Q: The target is an HPr family phosphocarrier protein from Lentisphaerota.

Its sequence: MASKTVTIQNPHGIHVRPAMLIVKATQGYSGTITVCRPGETEINLNSALALMALALRLGDTVTVCVNGPDEKQKCNEISELIASKFDFPDT

The starting nanobody, numbered sequentially: QVQLQESGGGLVQAGGSLRLSCAASGRSFSFYDMGWFRQAPGKEREFVATISTDGSSTYYTDSVKGRFTISRDNAKNTVYLQMNSLKPDDTAVYYCAALVAGGDLSRSREDAVYWGQGTQVTVSS

A model of the two together, with the target as the first chain:
């Protein structure tokens, strides 16, 4: 198992578009990818609706856990994506 | 965060060639499909070409098939667009994009997570 905690950097948080992109990035992975807020129950990162229900906003933290093939690299990739700036605040 | 920087644009006569490069920073370059898009004045940004994460699959818009070739070098974190037989209609700002990888054959701009700042290509007749 690999885990990493990241901070949401997207100005409008994890709304429908970022959530769908994040879930799309997990498709085809044979292992398990979960996320949770600190001290909360994990959710499986295979549902955009479940991810949106976390109501992650700019500055919130979330822990990504990956269990499966190449889990350290996969955890880094998904964590980087979750912490991306999906919205372009300067445009 | 992945940062993208295009280069290689310029002025060329019709029938000429240019090679665009897009340098990516960050450790996750090989995680993304890469694409080229272009935007002519007064028009929306349109898809040009994409390449899969390992380079095994490419996809082109019809107007550039046979003339443009996308390639990538994951060791150098770089994607290329070789543009041959250029036409005045190819005049645009060309943007490099990092796209969330998947089985989706739609290579739309909505799949892009990161964009470069663009490089101008001008094809004179």
């Amino acid at each position: 198992m690999a885990s990493k905690t990241v901070t949401i950097q997207n100005p409008h948080g994890i709304h429908v578009r970022p959530a769908m992109l994040i879930v799309k990035a997990t498709q085809g992975y044979s292992g398990t990818i979960t996320v949770c807020r600190p001290g909360e129950t994990e959710i499986n990162l295979n549902s955009a609706l479940a991810l949106m229900a976390l109501a992650l906003r700019l500055g919130d933290t979330v822990t990504v856990c990956v269990n499966g093939p190449d889990e350290k690299q996969k955890c880094n990739e998904i964590s980087e994506l979750i912490a991306s700036k999906f919205d372009f605040p300067d445009t | 965060q992945v940062q993208l920087q295009e280069s290689g644009g310029g002025l060329v006569q019709a029938g000429g060639s240019l090679r665009l490069s897009c340098a990516a920073s960050g450790r996750s370059f090989s995680f993304y499909d890469m694409g080229w898009f272009r935007q002519a004045p007064g028009k929306e940004r349109e898809f040009v070409a994409t390449i899969s994460t390992d380079g095994s699959s490419t996809y082109y818009t019809d107007s550039v098939k046979g003339r443009f070739t996308i390639s990538r070098d994951n060791a150098k974190n770089t994607v290329y667009l070789q543009m041959n037989s250029l036409k005045p209609d190819d005049t645009a700002v060309y943007y490099c994009a990092a796209l969330v990888a998947g089985g989706d054959l739609s290579r739309s701009r909505e799949d892009a997570v990161y964009w470069g700042q663009g490089t101008q290509v001008t094809v004179s007749s």

A: All structures and binding outcomes here are computed, with no experimental measurements behind them.

Q: True or false: Ala101→Trp with Val113→Trp, both in CDR3, weakens predicted binding.

A: True, by a large margin. Ala101 only grazes the target's Lys24, while Val113 nestles against its Leu81 and Phe86. With both tryptophans, no reliable pose emerges. Crowding is plausible, though either replacement could be responsible. The starting design remains the parent.

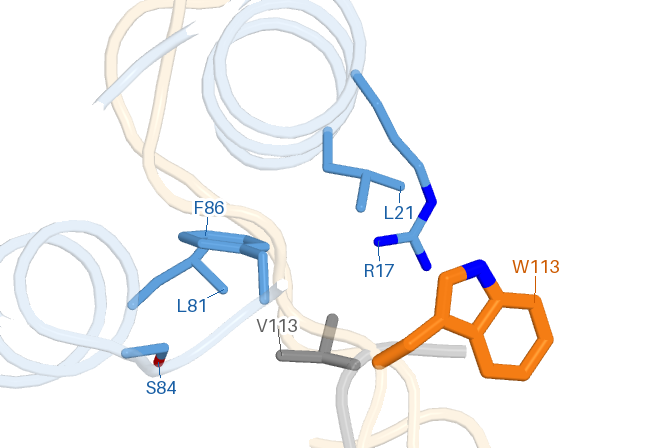
Val113→Trp overlaid on the parent's pose near Leu81 and Phe86, with the old side chain gray, the new one orange and target residues blue. Only one of the repeated predictions is pictured each time, with dashes for its possible hydrogen bonds; the description keeps to bonds found in a majority of the models.

Q: What's the verdict on Phe31→Met in CDR1?

A: Unfavourable, with weaker predicted binding. The phenylalanine rests against the target's helical Ala25 and Glu77, and methionine keeps only Glu77. A flexible chain probably covers this surface less well than a flat ring.

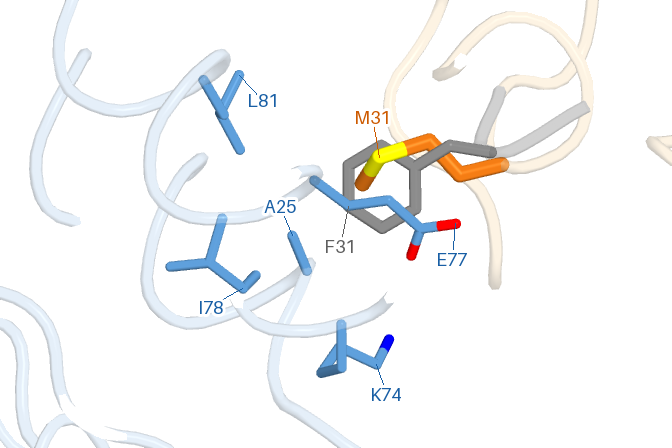
Phe31→Met near the target's Ala25, Glu77 and Leu81.

Q: Would Val100→Gly in CDR3 make modelled binding worse or better?

A: Far worse. Valine sits against Leu21, Lys24 and Ala25 on a target helix, and the glycine variant has no dependable pose. Removing the side chain probably leaves a nonpolar gap and loosens the loop.

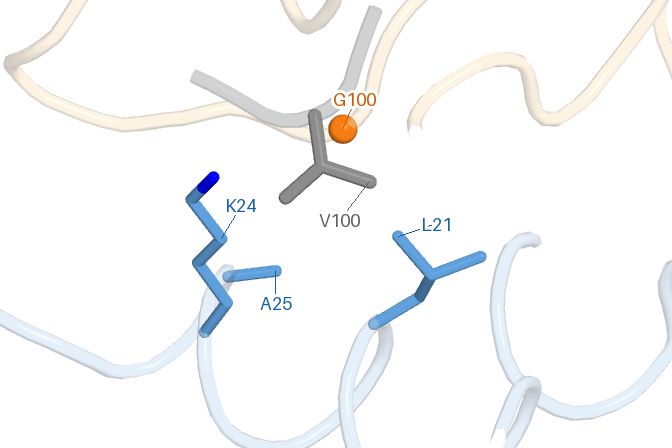
Val100→Gly beside the target's Leu21, Lys24 and Ala25.

Q: How does Ser30→Tyr in CDR1 affect the computed favourability of binding?

A: It goes down. Serine makes no lasting contact with the target, yet with tyrosine the binder's placement becomes uncertain. The contacts don't explain the loss.

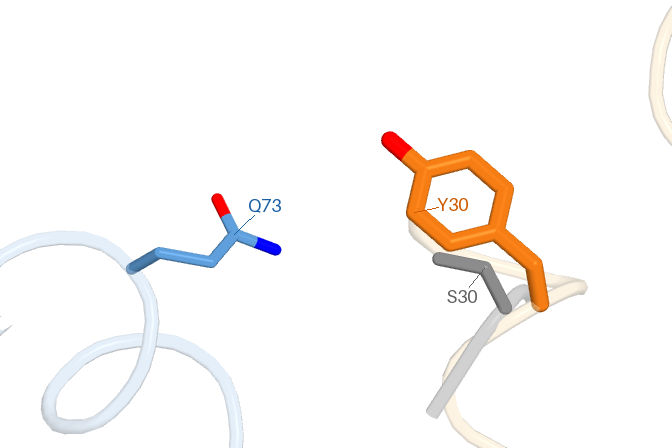
Ser30→Tyr near the target's Gln73.

Q: Is the variant with Tyr32→Asp in CDR1 and Glu110→Trp in CDR3 predicted to bind more strongly?

A: No, much more weakly. Tyr32 lightly touches the target's Glu80 and Leu81, and Glu110 has a backbone hydrogen bond to its Arg17. The variant cannot be placed reliably. Aspartate might repel Glu80, or tryptophan might disturb CDR3, but the effects can't be separated.

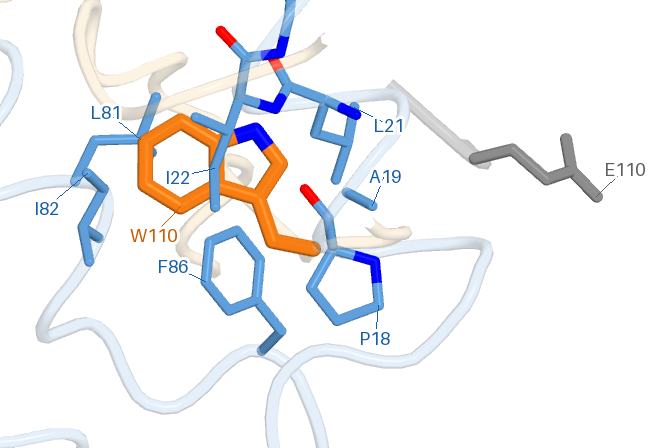
Glu110→Trp overlaid on the parent's pose, with the target's Pro18, Leu21 and Phe86.

Q: True or false: Val100→Pro with Arg109→Val, both in CDR3, makes a weaker binder in the predictions.

A: True, far weaker. The parent has Val100 against the target's Leu21, Lys24 and Ala25, and Arg109 just reaching its Arg17. No convincing pose survives the replacements. Proline could distort the loop at a sensitive position, though the loss of arginine may also matter.

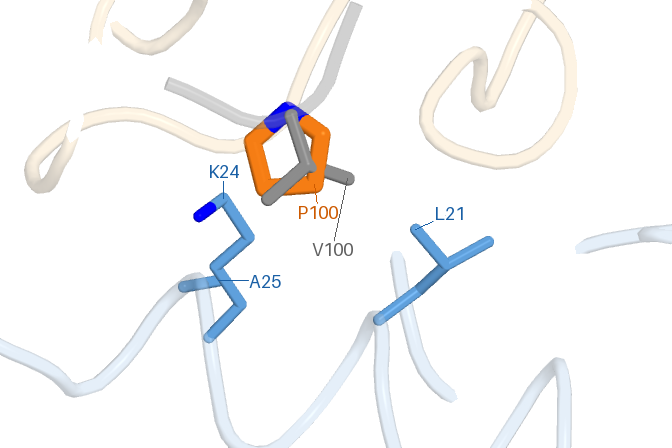
Val100→Pro beside the target's Leu21, Lys24 and Ala25.

Q: What's the verdict on Tyr32→Arg alone?

A: Very unfavourable for predicted binding. A positive charge might seem suited to the target's Glu80, but tyrosine's light contact with Glu80 and Leu81 gives way to an uncertain pose. The ring may supply a shape or loop support that arginine lacks.

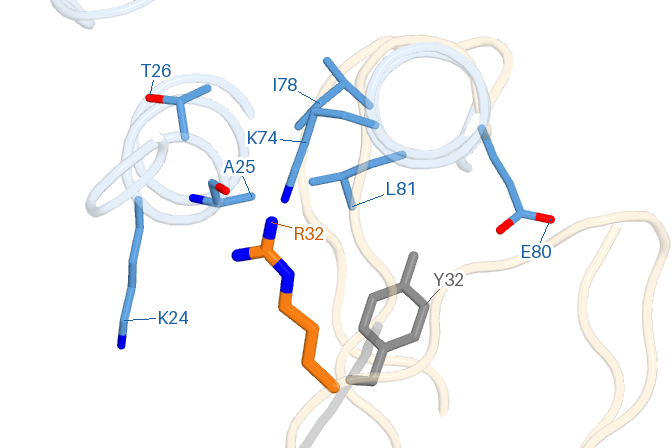
Tyr32→Arg overlaid on the parent's pose near the target's Glu80 and Leu81.

Q: Would Tyr32→Lys together with Val100→Lys be expected to make binding worse or better?

A: Much worse. The pair removes the ring near the target's Glu80 and Leu81 and puts a charge where valine meets its Leu21, Lys24 and Ala25. No trustworthy pose results. Both positions have already suffered from single replacements, so either could account for this.

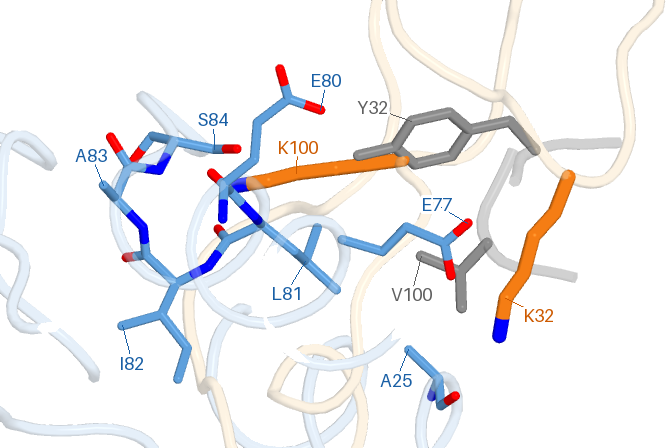
Val100→Lys and Tyr32→Lys overlaid on the parent's pose, with the target's Ala25, Glu80 and Leu81.

Q: What do Ser28→Tyr in CDR1 and Ala112→Asp in CDR3 do to the predicted favourability of binding?

A: It drops sharply. In the parent, Ser28 hydrogen-bonds to the target's Glu80, and Ala112 has a backbone hydrogen bond to its Arg17. The variant lacks a credible pose. Both small residues may occupy tight spaces, but neither is tested alone.

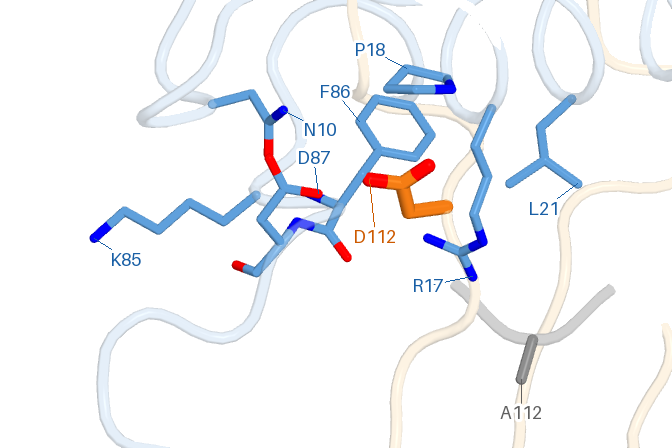
Ala112→Asp overlaid on the parent's pose near the target's Arg17, Leu21 and Asp87.

Q: Is the Asp104→Glu variant, changed in CDR3, a stronger binder?

A: Yes, it is predicted to be stronger. Neither residue touches the target consistently, but the binder's Asp111 now lies snugly against its salt-bridge partner, the target's Lys24. The longer side chain may help indirectly by adjusting the loop. This design becomes the parent.

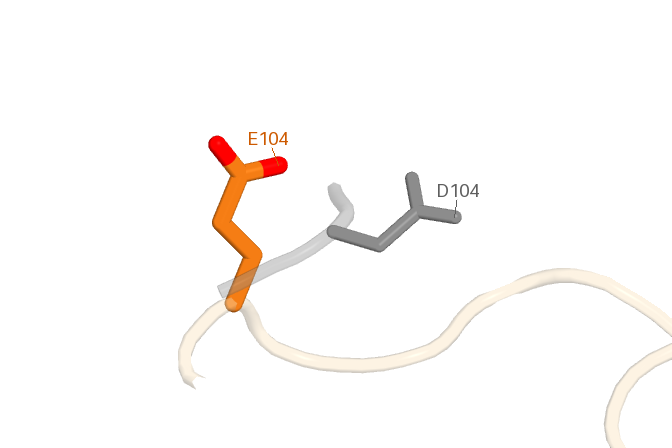
Asp104→Glu with the earlier binder overlaid on the new pose, and no target residue near enough to show.

Q: True or false: Ser106→Leu in CDR3 weakens modelled binding.

A: True, and greatly. Serine only brushes the target's Lys24, whereas leucine presses against it, so more contact need not help. Leucine might interfere with that lysine's pairing with the binder's Asp111, though the contacts don't establish this.

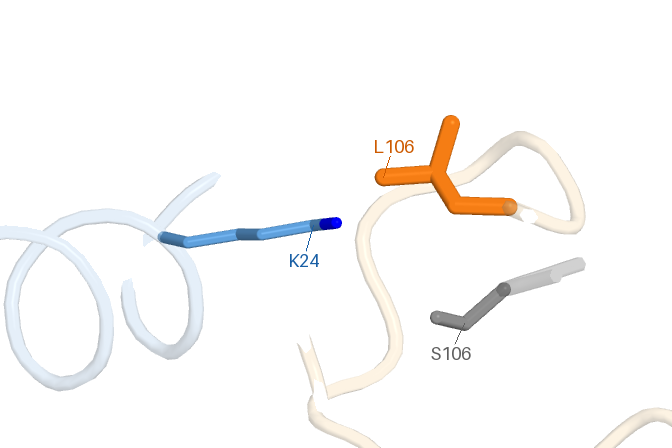
Ser106→Leu beside the target's Lys24.

Q: What's the verdict on Leu105→Ile with Tyr114→His, both in CDR3?

A: Favourable: predicted binding improves. Position 105 has no steady target contact before or after. Tyr114 leans on and hydrogen-bonds to Ser84 in a target loop, while histidine only skims Ser84, Lys85 and Asp87. These lighter contacts don't explain the gain, and neither replacement can take sole credit. Both enter the parent.

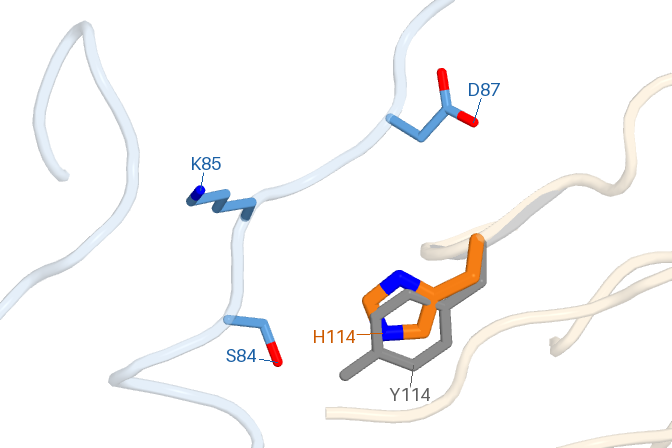
Tyr114→His near the target's Ser84, Lys85 and Asp87.

Q: Would Arg27→Leu in CDR1 make computed binding worse or better?

A: Better. Arginine sits near the target's Lys4, another positive charge, while neutral leucine lightly touches its Glu80. The binder's Ser28 gains a backbone hydrogen bond to Glu80, although its Gln1 loses one to the backbone of the target's Lys85. Relief of repulsion is a likely contributor. This design is the new parent.

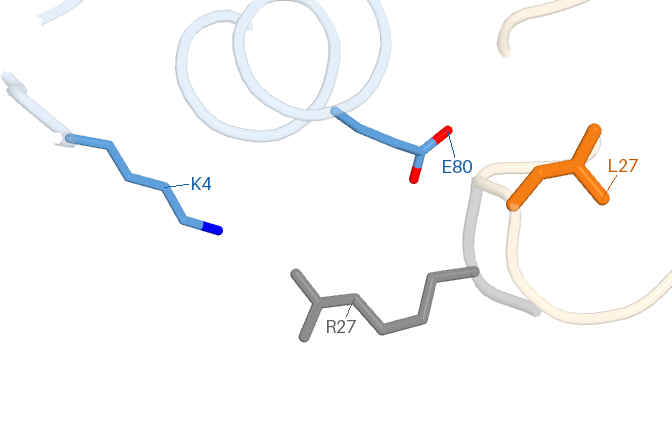
Arg27→Leu with the target's Lys4 and Glu80.

Q: How is the expected favourability of binding affected by Phe31→Trp with Val113→Gly?

A: It falls. In this parent Phe31 rests on the target's Glu77 and Leu81; tryptophan keeps Glu77 but trades Leu81 for polar Asn76 and Glu80. Glycine keeps valine's backbone hydrogen bond with the target's Asp87 but gives up contact with its Phe86. The binder's Val100 also loses its packing against the target's Lys24. Reduced nonpolar contact may be the cause, from either replacement or both.

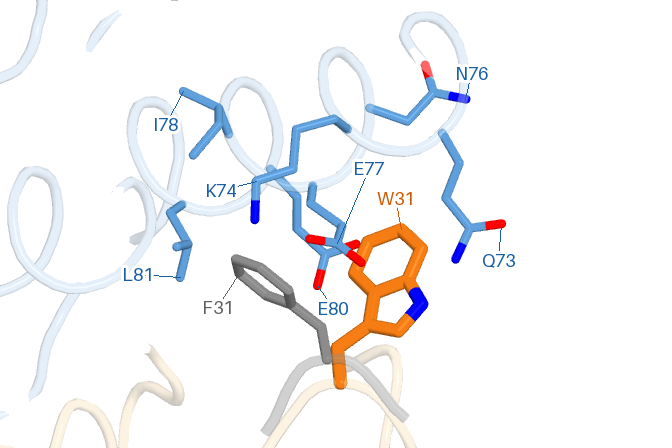
Phe31→Trp among the target's Asn76, Glu77, Glu80 and Leu81.

Q: Does Asp111→Tyr with Ala112→Gly, both in CDR3, give a stronger binder?

A: No, a far weaker one is predicted. Asp111 forms the salt bridge with the target's Lys24, and Ala112 grazes its Leu21, Asp87 and Phe88. The variant has no well-defined pose. Losing the charge pair is a plausible cause, but glycine may also make the loop too flexible.

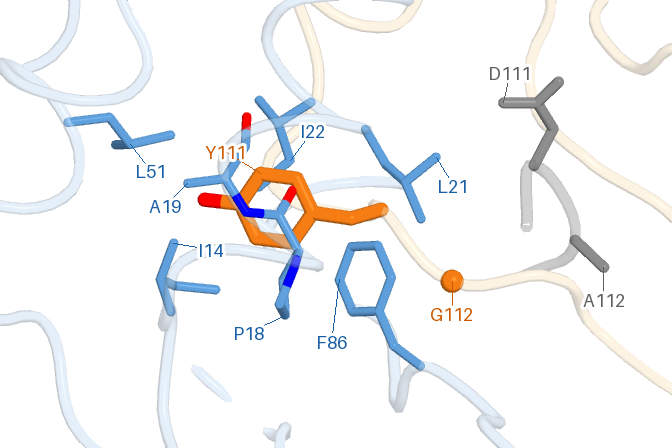
Asp111→Tyr and Ala112→Gly overlaid on the parent's pose, with the target's Pro18, Leu21 and Phe86.

Q: True or false: Tyr32→Leu lowers predicted binding strength.

A: True. In this parent tyrosine hydrogen-bonds to the target's Glu80, whereas leucine makes no lasting contact, and the binder's Ser28 also loses a hydrogen bond to Glu80. New contacts from the binder's Leu27, Val113 and His114, to the target's Glu80, Leu21 and Ser84 respectively, don't compensate. Together with the charged variants, this suggests that tyrosine's ring and hydroxyl suit the position.

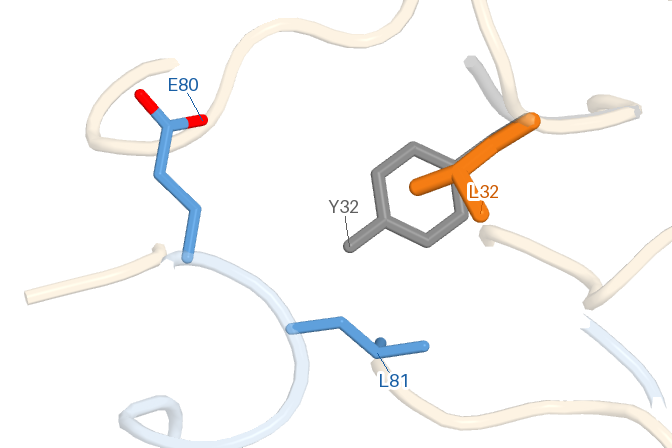
Tyr32→Leu near the target's Glu80 and Leu81.

Q: Which design is best overall?

A: The one carrying Arg27→Leu, Asp104→Glu, Leu105→Ile and Tyr114→His. It is predicted to bind far better than the starting nanobody, with a confidently modelled interface.

Its sequence: QVQLQESGGGLVQAGGSLRLSCAASGLSFSFYDMGWFRQAPGKEREFVATISTDGSSTYYTDSVKGRFTISRDNAKNTVYLQMNSLKPDDTAVYYCAALVAGGEISRSREDAVHWGQGTQVTVSS

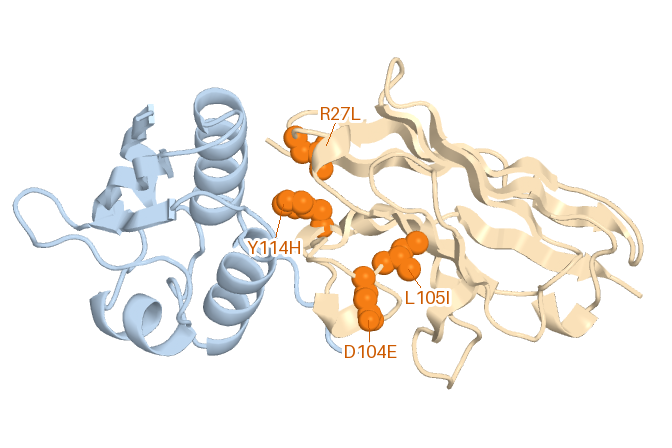
The final complex, with the target pale blue, the binder pale orange and the replaced side chains as orange spheres.

Q: What does this target want from a binder?

A: The predictions favour well-fitted nonpolar side chains: valine at binder position 100 against the target's Leu21, Lys24 and Ala25, phenylalanine at 31 against its Glu77 and Leu81, and valine at 113 against its Phe86.

Polar contacts surround these. The binder's Ser28 and Tyr32 hydrogen-bond to the target's Glu80, and its Asp111 pairs with the target's Lys24. The binder's Val113 and framework Trp115 make backbone hydrogen bonds with the target's Asp87, and Trp115 also lies against the target's Pro89.

The predicted gains come at the margins, from a neutral residue at binder position 27 and modest CDR3 replacements with little direct contact. The predictions argue against a positive charge near the target's Lys4, against replacing the binder's Phe31, Tyr32 or Val100, and against added bulk at its positions 30 and 106. Designs that alter binder positions 28 or 110 to 113 also fare worse, though those replacements appear only in pairs.